Target, a DUF3783 domain-containing protein from Lachnospiraceae (possibly one domain of it): MGQTVLCFRLSKEKEQAVEIVCRKLGIRQRKVTGGEYNQKLGYLAGIAGFNKEPGASVKGALSGEMLVFSGIDSDGVDAFLAAYKQTGAAPIGLKAVLTPHNVFWSVEQLYQELMKEHVMFQKGF

Starting nanobody (VHH), numbered sequentially along the chain: EVQLVESGGGLVQAGESLRLSCAASGSLFIKAIVGWYRQPPGKQREGVAAINPDGKITYAESVKGRFAISKANAKNTVYLQMNSLRPEDTAVYYCKVYKNGVTYWGQGTQVTVSS

Modelled complex:
């Protein structure tokens, strides 16, 4: 299983920082464009068995940035975050790990779930 | 690749109890918010119970007094004891970890409570 980091709506500085870290750690970077937000995360991560969905209509853009880790365990995520911090770039606010369940979600579905999570954190969850 | 694995779901009658387990690999529960979420049929996912890194526990009002979350660090496992179950507790239950700004979800386990 390949290690991949999916990038969504990152600023130029943050995207470059991710590129540096991915190169250093041997992780594949995928820069996901707005025309791809209807696609399943499994397809974007290059997981076998996922087909490209028909159509490429631009939907309402994500209102913010997001980073998704695929094929990377928790120790690998920690190493990525430590290396990212060393670049000096500002933290990326929404981050998640791709799972056997959410590989079937679209980019928009994952983003909406992470935004709901922010509300839940304010309630102590 | 999967960091969290839930178990213990099933079909039970109202008033009965179930205990859900969530096993993690590595040190995922260390310095993390660890919790249980659920998605009832046709509804959005909602928080059920969580433990903060400092040990503070939060419950949804609908489960307070009936559900208990606990963590067994030696087993790298988090539990949700669900007592006095109601049909309204029917949902897919998810384990979730929030650590260093990263969200980790489990696959979910089905809990069905018949009247």

The site comprised target strand residues Phe69 and Lys95 to Val97, helical stretches around Val77 and Glu117 to Phe121, and the terminal Gly124 and Phe125. The nanobody's CDR3 lay along the strand, while CDR2 and framework Tyr37 met the terminus. All structures and effects on binding were computed, not measured. Each round modified the working design, the best so far, and was compared with it.

Round 1 combined Ala50→Ile in CDR2 with Val102→Trp and Tyr104→Leu in CDR3. Carrying these, the binder was predicted to attach less firmly. Ile50 still met target Phe125, but Trp102 exchanged target Phe69 and Ala96 for Ser74 and Val97, and Leu104 moved to target Thr99. The pose shifted, perhaps to accommodate the bulky indole, although no substitution was isolated.

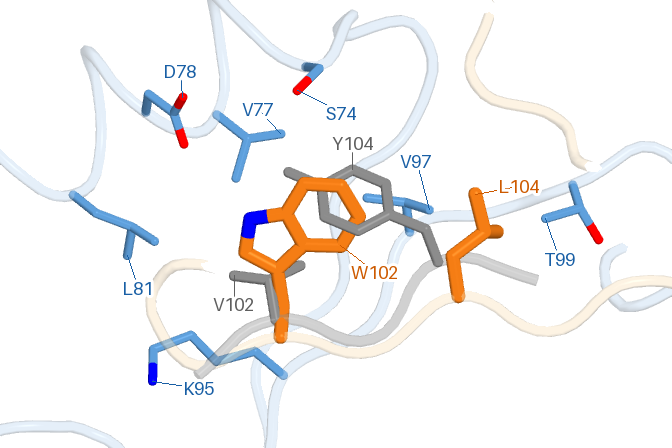
Val102→Trp and Tyr104→Leu near target Val77, Lys95 and Val97, with old side chains gray, new ones orange and target residues blue. The close-ups each come from a single predicted structure, whose polar contacts are dashed; the text counts only contacts that most of the models share.

In round 2, Asn52→Tyr and Tyr59→Phe in CDR2, together with Val102→Glu, appeared to impair predicted binding severely. No reliable pose emerged. The CDR2 residues had only grazed the target, whereas Val102 had nestled against target Phe69, Val77, Lys95 and Ala96, a largely nonpolar patch where burying a carboxylate would plausibly be costly.

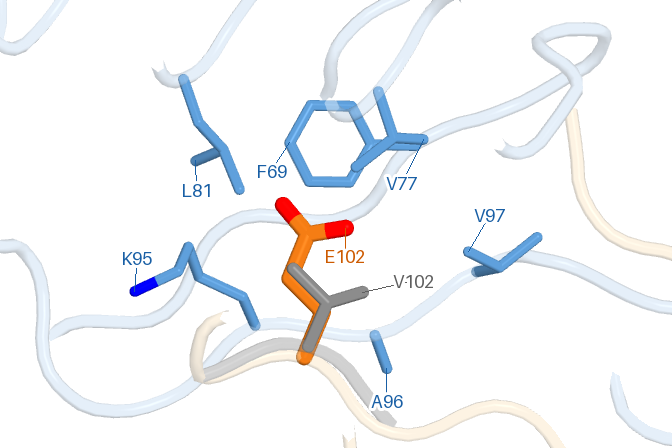
Val102→Glu, overlaid on the earlier pose, near target Phe69, Val77 and Lys95.

Round 3 introduced Ile33→Arg in CDR1, which on this prediction would make binding stronger. Isoleucine had scarcely reached target Phe125. Arginine packed against target Phe121 and Phe125 and hydrogen-bonded to the Gly124 backbone, suggesting a benefit from both its length and its polar tip. This became the working design.

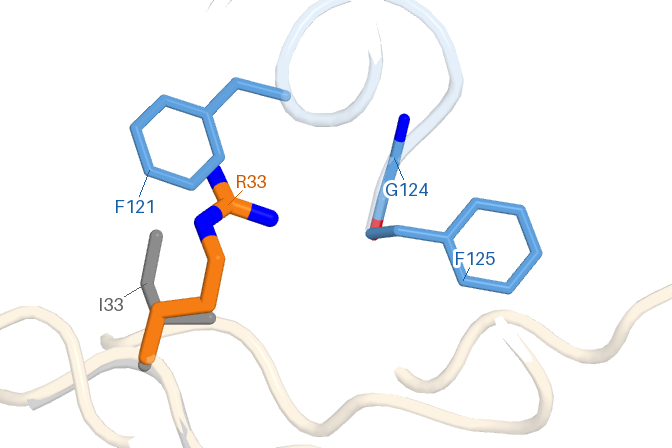
Ile33→Arg beside target Phe121, Gly124 and Phe125.

With Thr103→Arg in CDR3, in round 4, the binder was expected to bind about as before. Arginine kept the backbone hydrogen bonds to target Lys95 and Val97 and touched Ala96, but gave up threonine's contacts with target Leu114 and Glu117. New contacts from Arg33 may have compensated. Thr103 was retained.

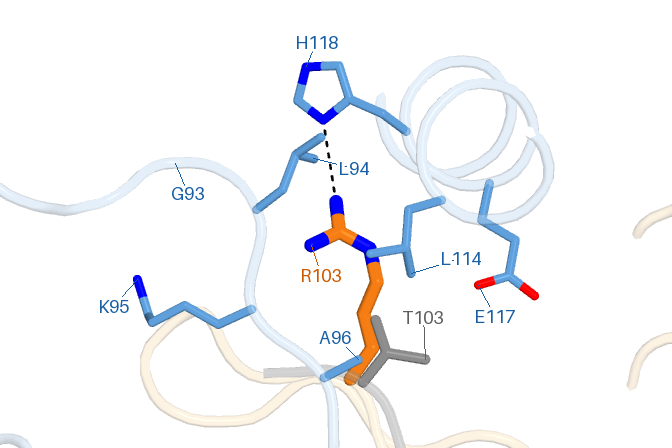
Thr103→Arg near target Lys95, Ala96, Leu114 and Glu117.

For Gly101→Ala in CDR3, round 5 computed weaker binding. Both residues merely brushed target Gly93 and Lys95, so direct contacts did not explain the loss. The loop may need a backbone conformation that glycine adopts more easily.

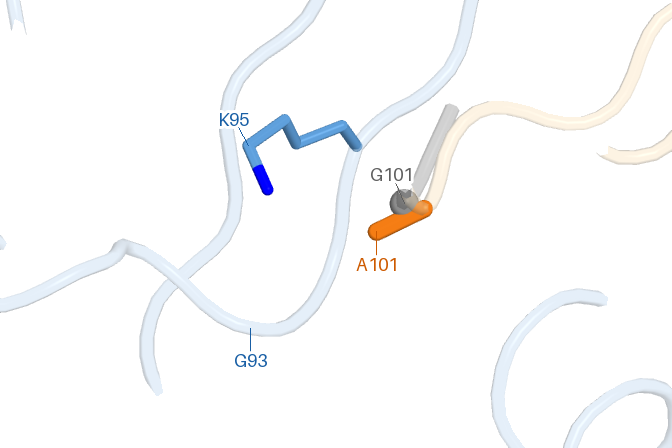
Gly101→Ala near target Gly93 and Lys95.

Carrying Arg33→Met, the round 6 binder was predicted to attach less firmly. Methionine packed against target Phe121, Gly124 and Phe125 but lacked arginine's hydrogen bond to the backbone. Length and packing alone were apparently insufficient.

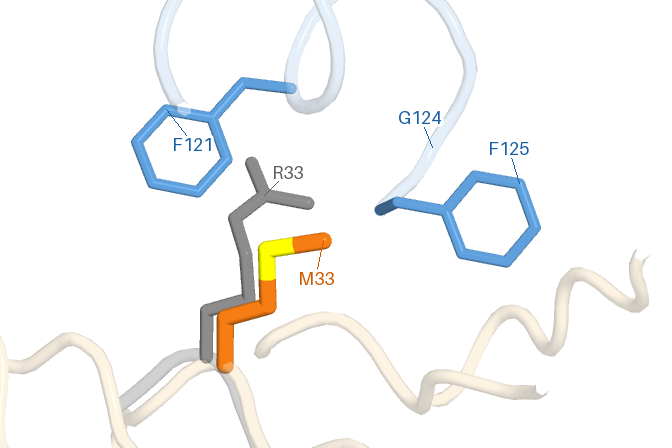
Arg33→Met beside target Phe121, Gly124 and Phe125.

In round 7, Asn100→Ile, Gly101→Ala and Thr103→Ile, all in CDR3, appeared to impair modelled binding greatly. The complex could not be placed with confidence. The set included the alanine already disfavored alone and removed the hydroxyl that bonded to target Glu117. It also made position 100 nonpolar near target Asp78, but the individual costs could not be separated.

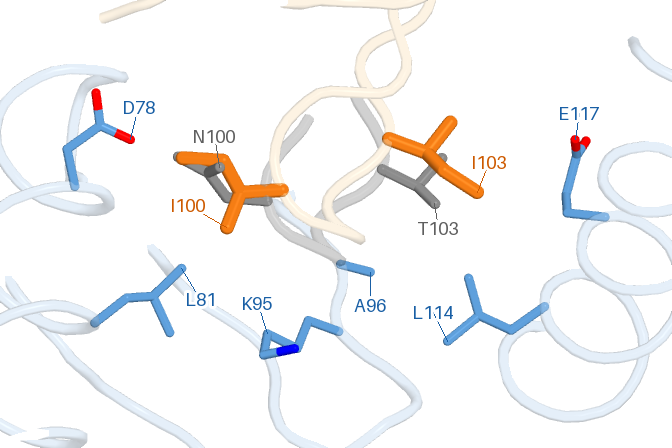
Thr103→Ile and Asn100→Ile near target Asp78, Leu81, Lys95 and Glu117.

Round 8 made Arg33→Lys, which on this prediction would leave binding essentially no different. Lysine packed against target Phe121 and Phe125 and bonded to the backbone of Phe125 instead of Gly124. Together with the methionine result, this suggested a preference for a long, positively charged hydrogen-bond donor. Arg33 stayed.

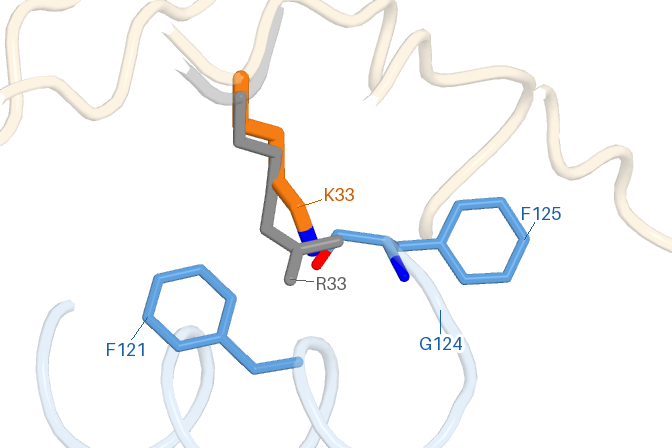
Arg33→Lys beside target Phe121, Gly124 and Phe125.

With Tyr98→Asn in CDR3, in round 9, the binder was expected to bind much as before. The smaller asparagine still touched target Phe121, implying that an aromatic ring was dispensable there. The substitution was not adopted.

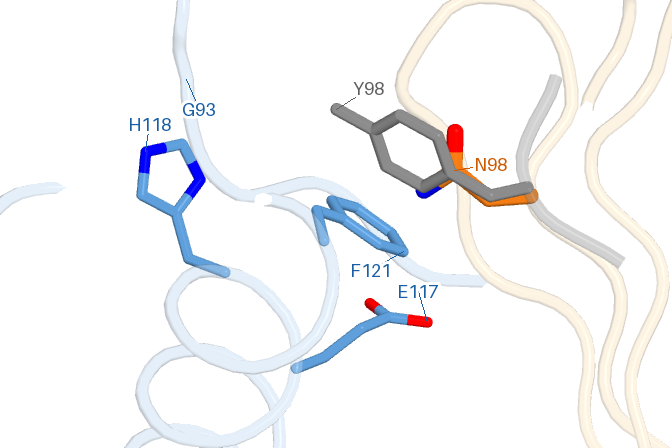
Tyr98→Asn near target Glu117, His118 and Phe121.

For Tyr59→Arg, Gly101→Ala and Val102→Leu, round 10 computed much weaker binding. Positions 59 and 101 remained marginal contacts, and Leu102 traded target Val77 for Val97. Binder Thr103 lost its backbone bond to target Lys95, and binder Lys96 its salt bridge to target Glu117. Alanine probably contributed, but leucine's share was unresolved.

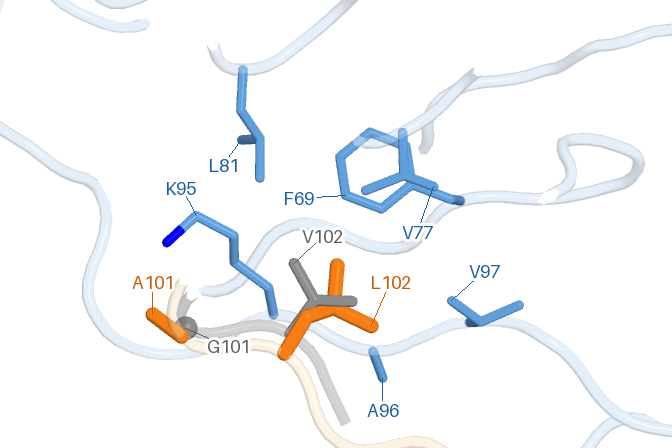
Val102→Leu and Gly101→Ala near target Phe69, Val77, Lys95 and Val97.

Carrying Thr58→Ser in CDR2 with Tyr98→Ser and Tyr104→Lys, the round 11 binder was predicted to attach far less firmly. It had no dependable pose. The replaced residues had covered target Gly124 and Phe125, Phe121, and Ser74 and Val97, respectively. Thinning all three contacts at once may have been too much.

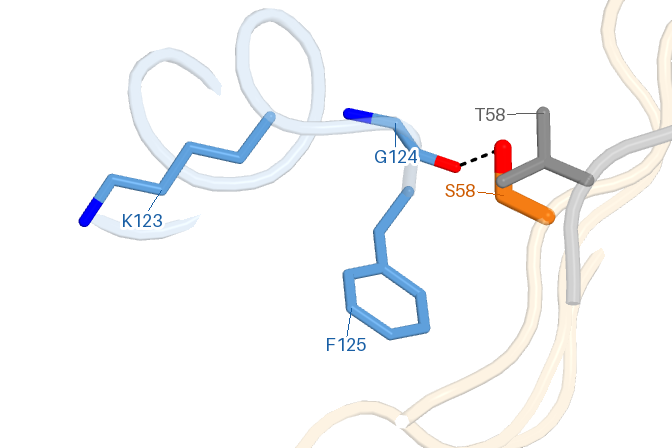
Thr58→Ser near target Lys123, Gly124 and Phe125.

In round 12, Tyr98→Leu appeared to impair predicted binding. Leucine contacted target Phe121 just as tyrosine and asparagine had, so the contacts offered no explanation. Hydrophobicity alone was evidently not what this position required.

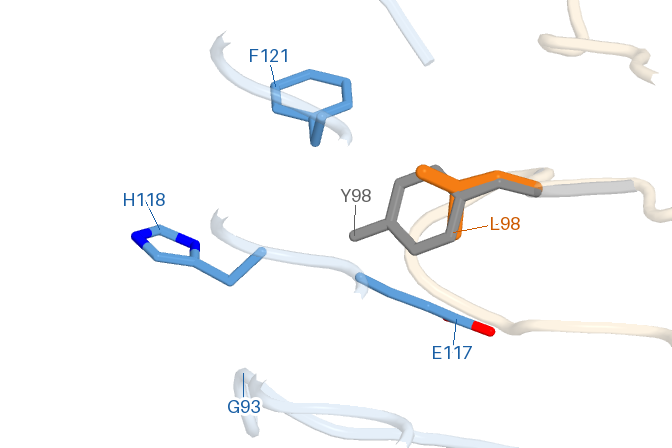
Tyr98→Leu near target Glu117, His118 and Phe121.

Round 13 made Val102→Asn, which on this prediction would make binding far weaker. No credible pose remained. Asparagine is close to valine in size, so this single substitution pointed to polarity as the likely problem against target Phe69, Val77 and Ala96.

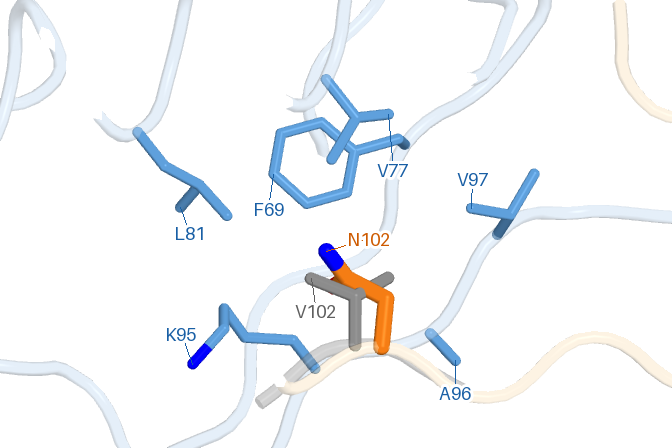
Val102→Asn near target Phe69, Val77, Ala96 and Val97.

With Arg33→Asn, Tyr59→Asn and Val102→Tyr, in round 14, the binder was expected to bind much less avidly. Its placement was again uncertain. Asparagine probably lacked arginine's reach to the target's terminus, and tyrosine may have crowded valine's niche by target Phe69, but neither effect was isolated.

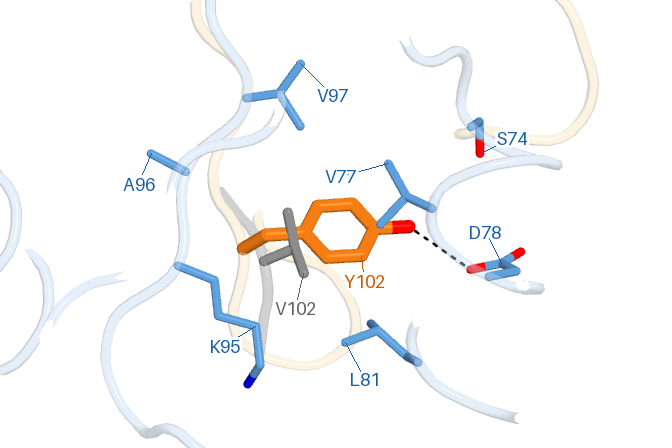
Val102→Tyr near target Val77, Lys95, Ala96 and Val97.

For Tyr59→Phe alone, round 15 computed virtually unaltered binding. Either ring made only a glancing contact with target Phe125, so the hydroxyl seemed unimportant and this substitution was an unlikely cause of the round 2 loss. Tyr59 was kept.

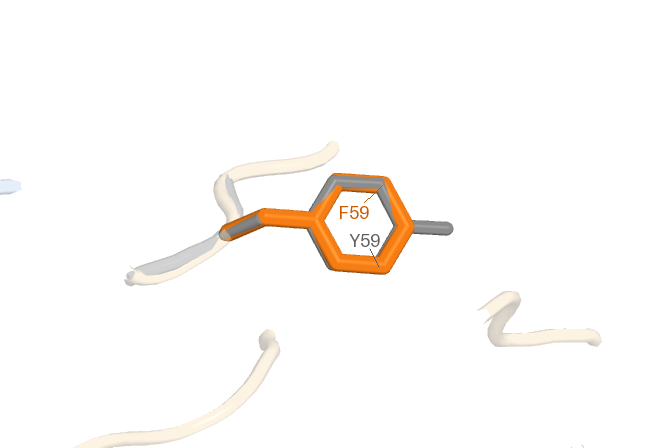
Tyr59→Phe, with no target residue close enough to be drawn.

Carrying Val102→Ile, Thr103→Asn and Tyr104→Arg, the round 16 binder was predicted to attach more firmly. Ile102 packed against target Phe69, Lys95 and Val97, preserving a nonpolar, β-branched side chain. Asn103 lost the backbone bonds to the target strand but still hydrogen-bonded to target Glu117, which gained a bond from framework Trp105 and lost its salt bridge to binder Lys96. Arg104 made little contact, while Arg33 added a bond to the target Phe121 backbone. The gain could not be assigned to one substitution, and all three entered the working design.

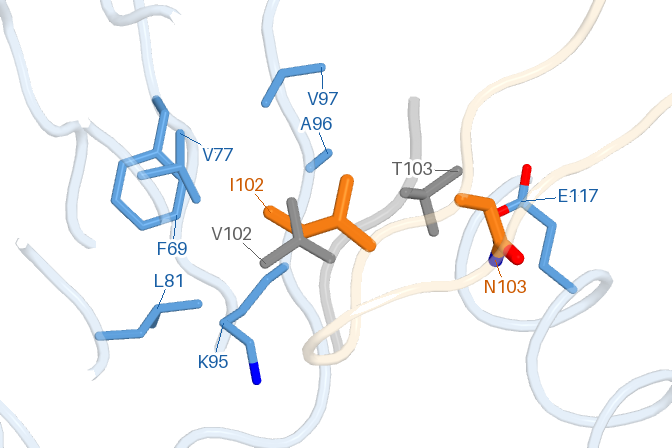
Val102→Ile and Thr103→Asn near target Phe69, Lys95, Val97 and Glu117.

In round 17, Tyr98→Ile appeared to improve predicted binding. Isoleucine kept the contact with target Phe121, and binder Asn100 gained a backbone hydrogen bond to target Lys95. β-Branching may have set the loop more favorably than leucine did, although the two were tested in different CDR3 backgrounds. The substitution was carried forward.

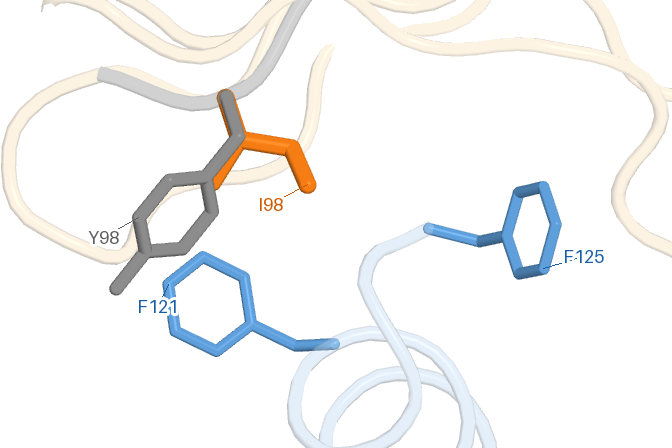
Tyr98→Ile beside target Phe121 and Phe125.

The best design overall contained Ile33→Arg, Tyr98→Ile, Val102→Ile, Thr103→Asn and Tyr104→Arg. It was predicted to bind far better than the starting nanobody, with a confidently modelled interface.

Final sequence: EVQLVESGGGLVQAGESLRLSCAASGSLFIKARVGWYRQPPGKQREGVAAINPDGKITYAESVKGRFAISKANAKNTVYLQMNSLRPEDTAVYYCKVIKNGINRWGQGTQVTVSS

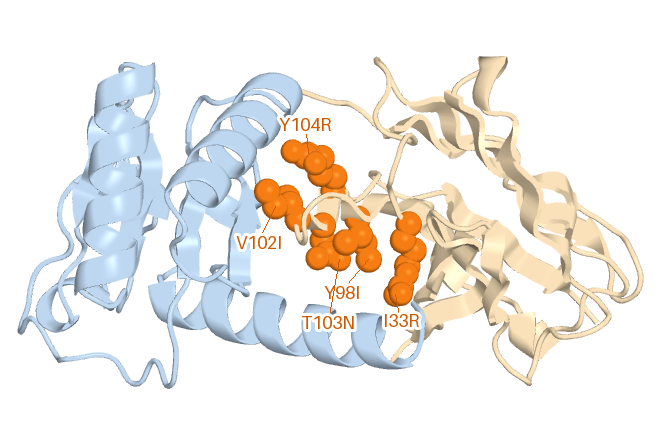
The whole final complex, with the target pale blue, the binder pale orange and side chains that differ from the start as orange spheres.

The predictions favored a compact aliphatic residue, valine or isoleucine, at binder position 102 against target Phe69 and the Lys95 to Val97 strand. At position 33 they favored arginine or lysine, long enough to pack on target Phe121 and Phe125 and bond to the terminal backbone. Binder Tyr37, Ala50 and Thr58 also covered target Phe125. Position 98 met target Phe121 and did best with isoleucine in the final loop.

Polar partners served the target's acidic residues in the final model: binder Asn103 and Trp105 bonded to Glu117, and binder Lys99 and Asn100 to Asp78, although these pairings were not shown to be individually necessary. The predictions disfavored a polar side chain at 102, methionine at 33, alanine in place of Gly101 and, in the earlier loop, leucine at 98. Glutamate and large aromatics at 102 also fared poorly, though they were tried only in combinations.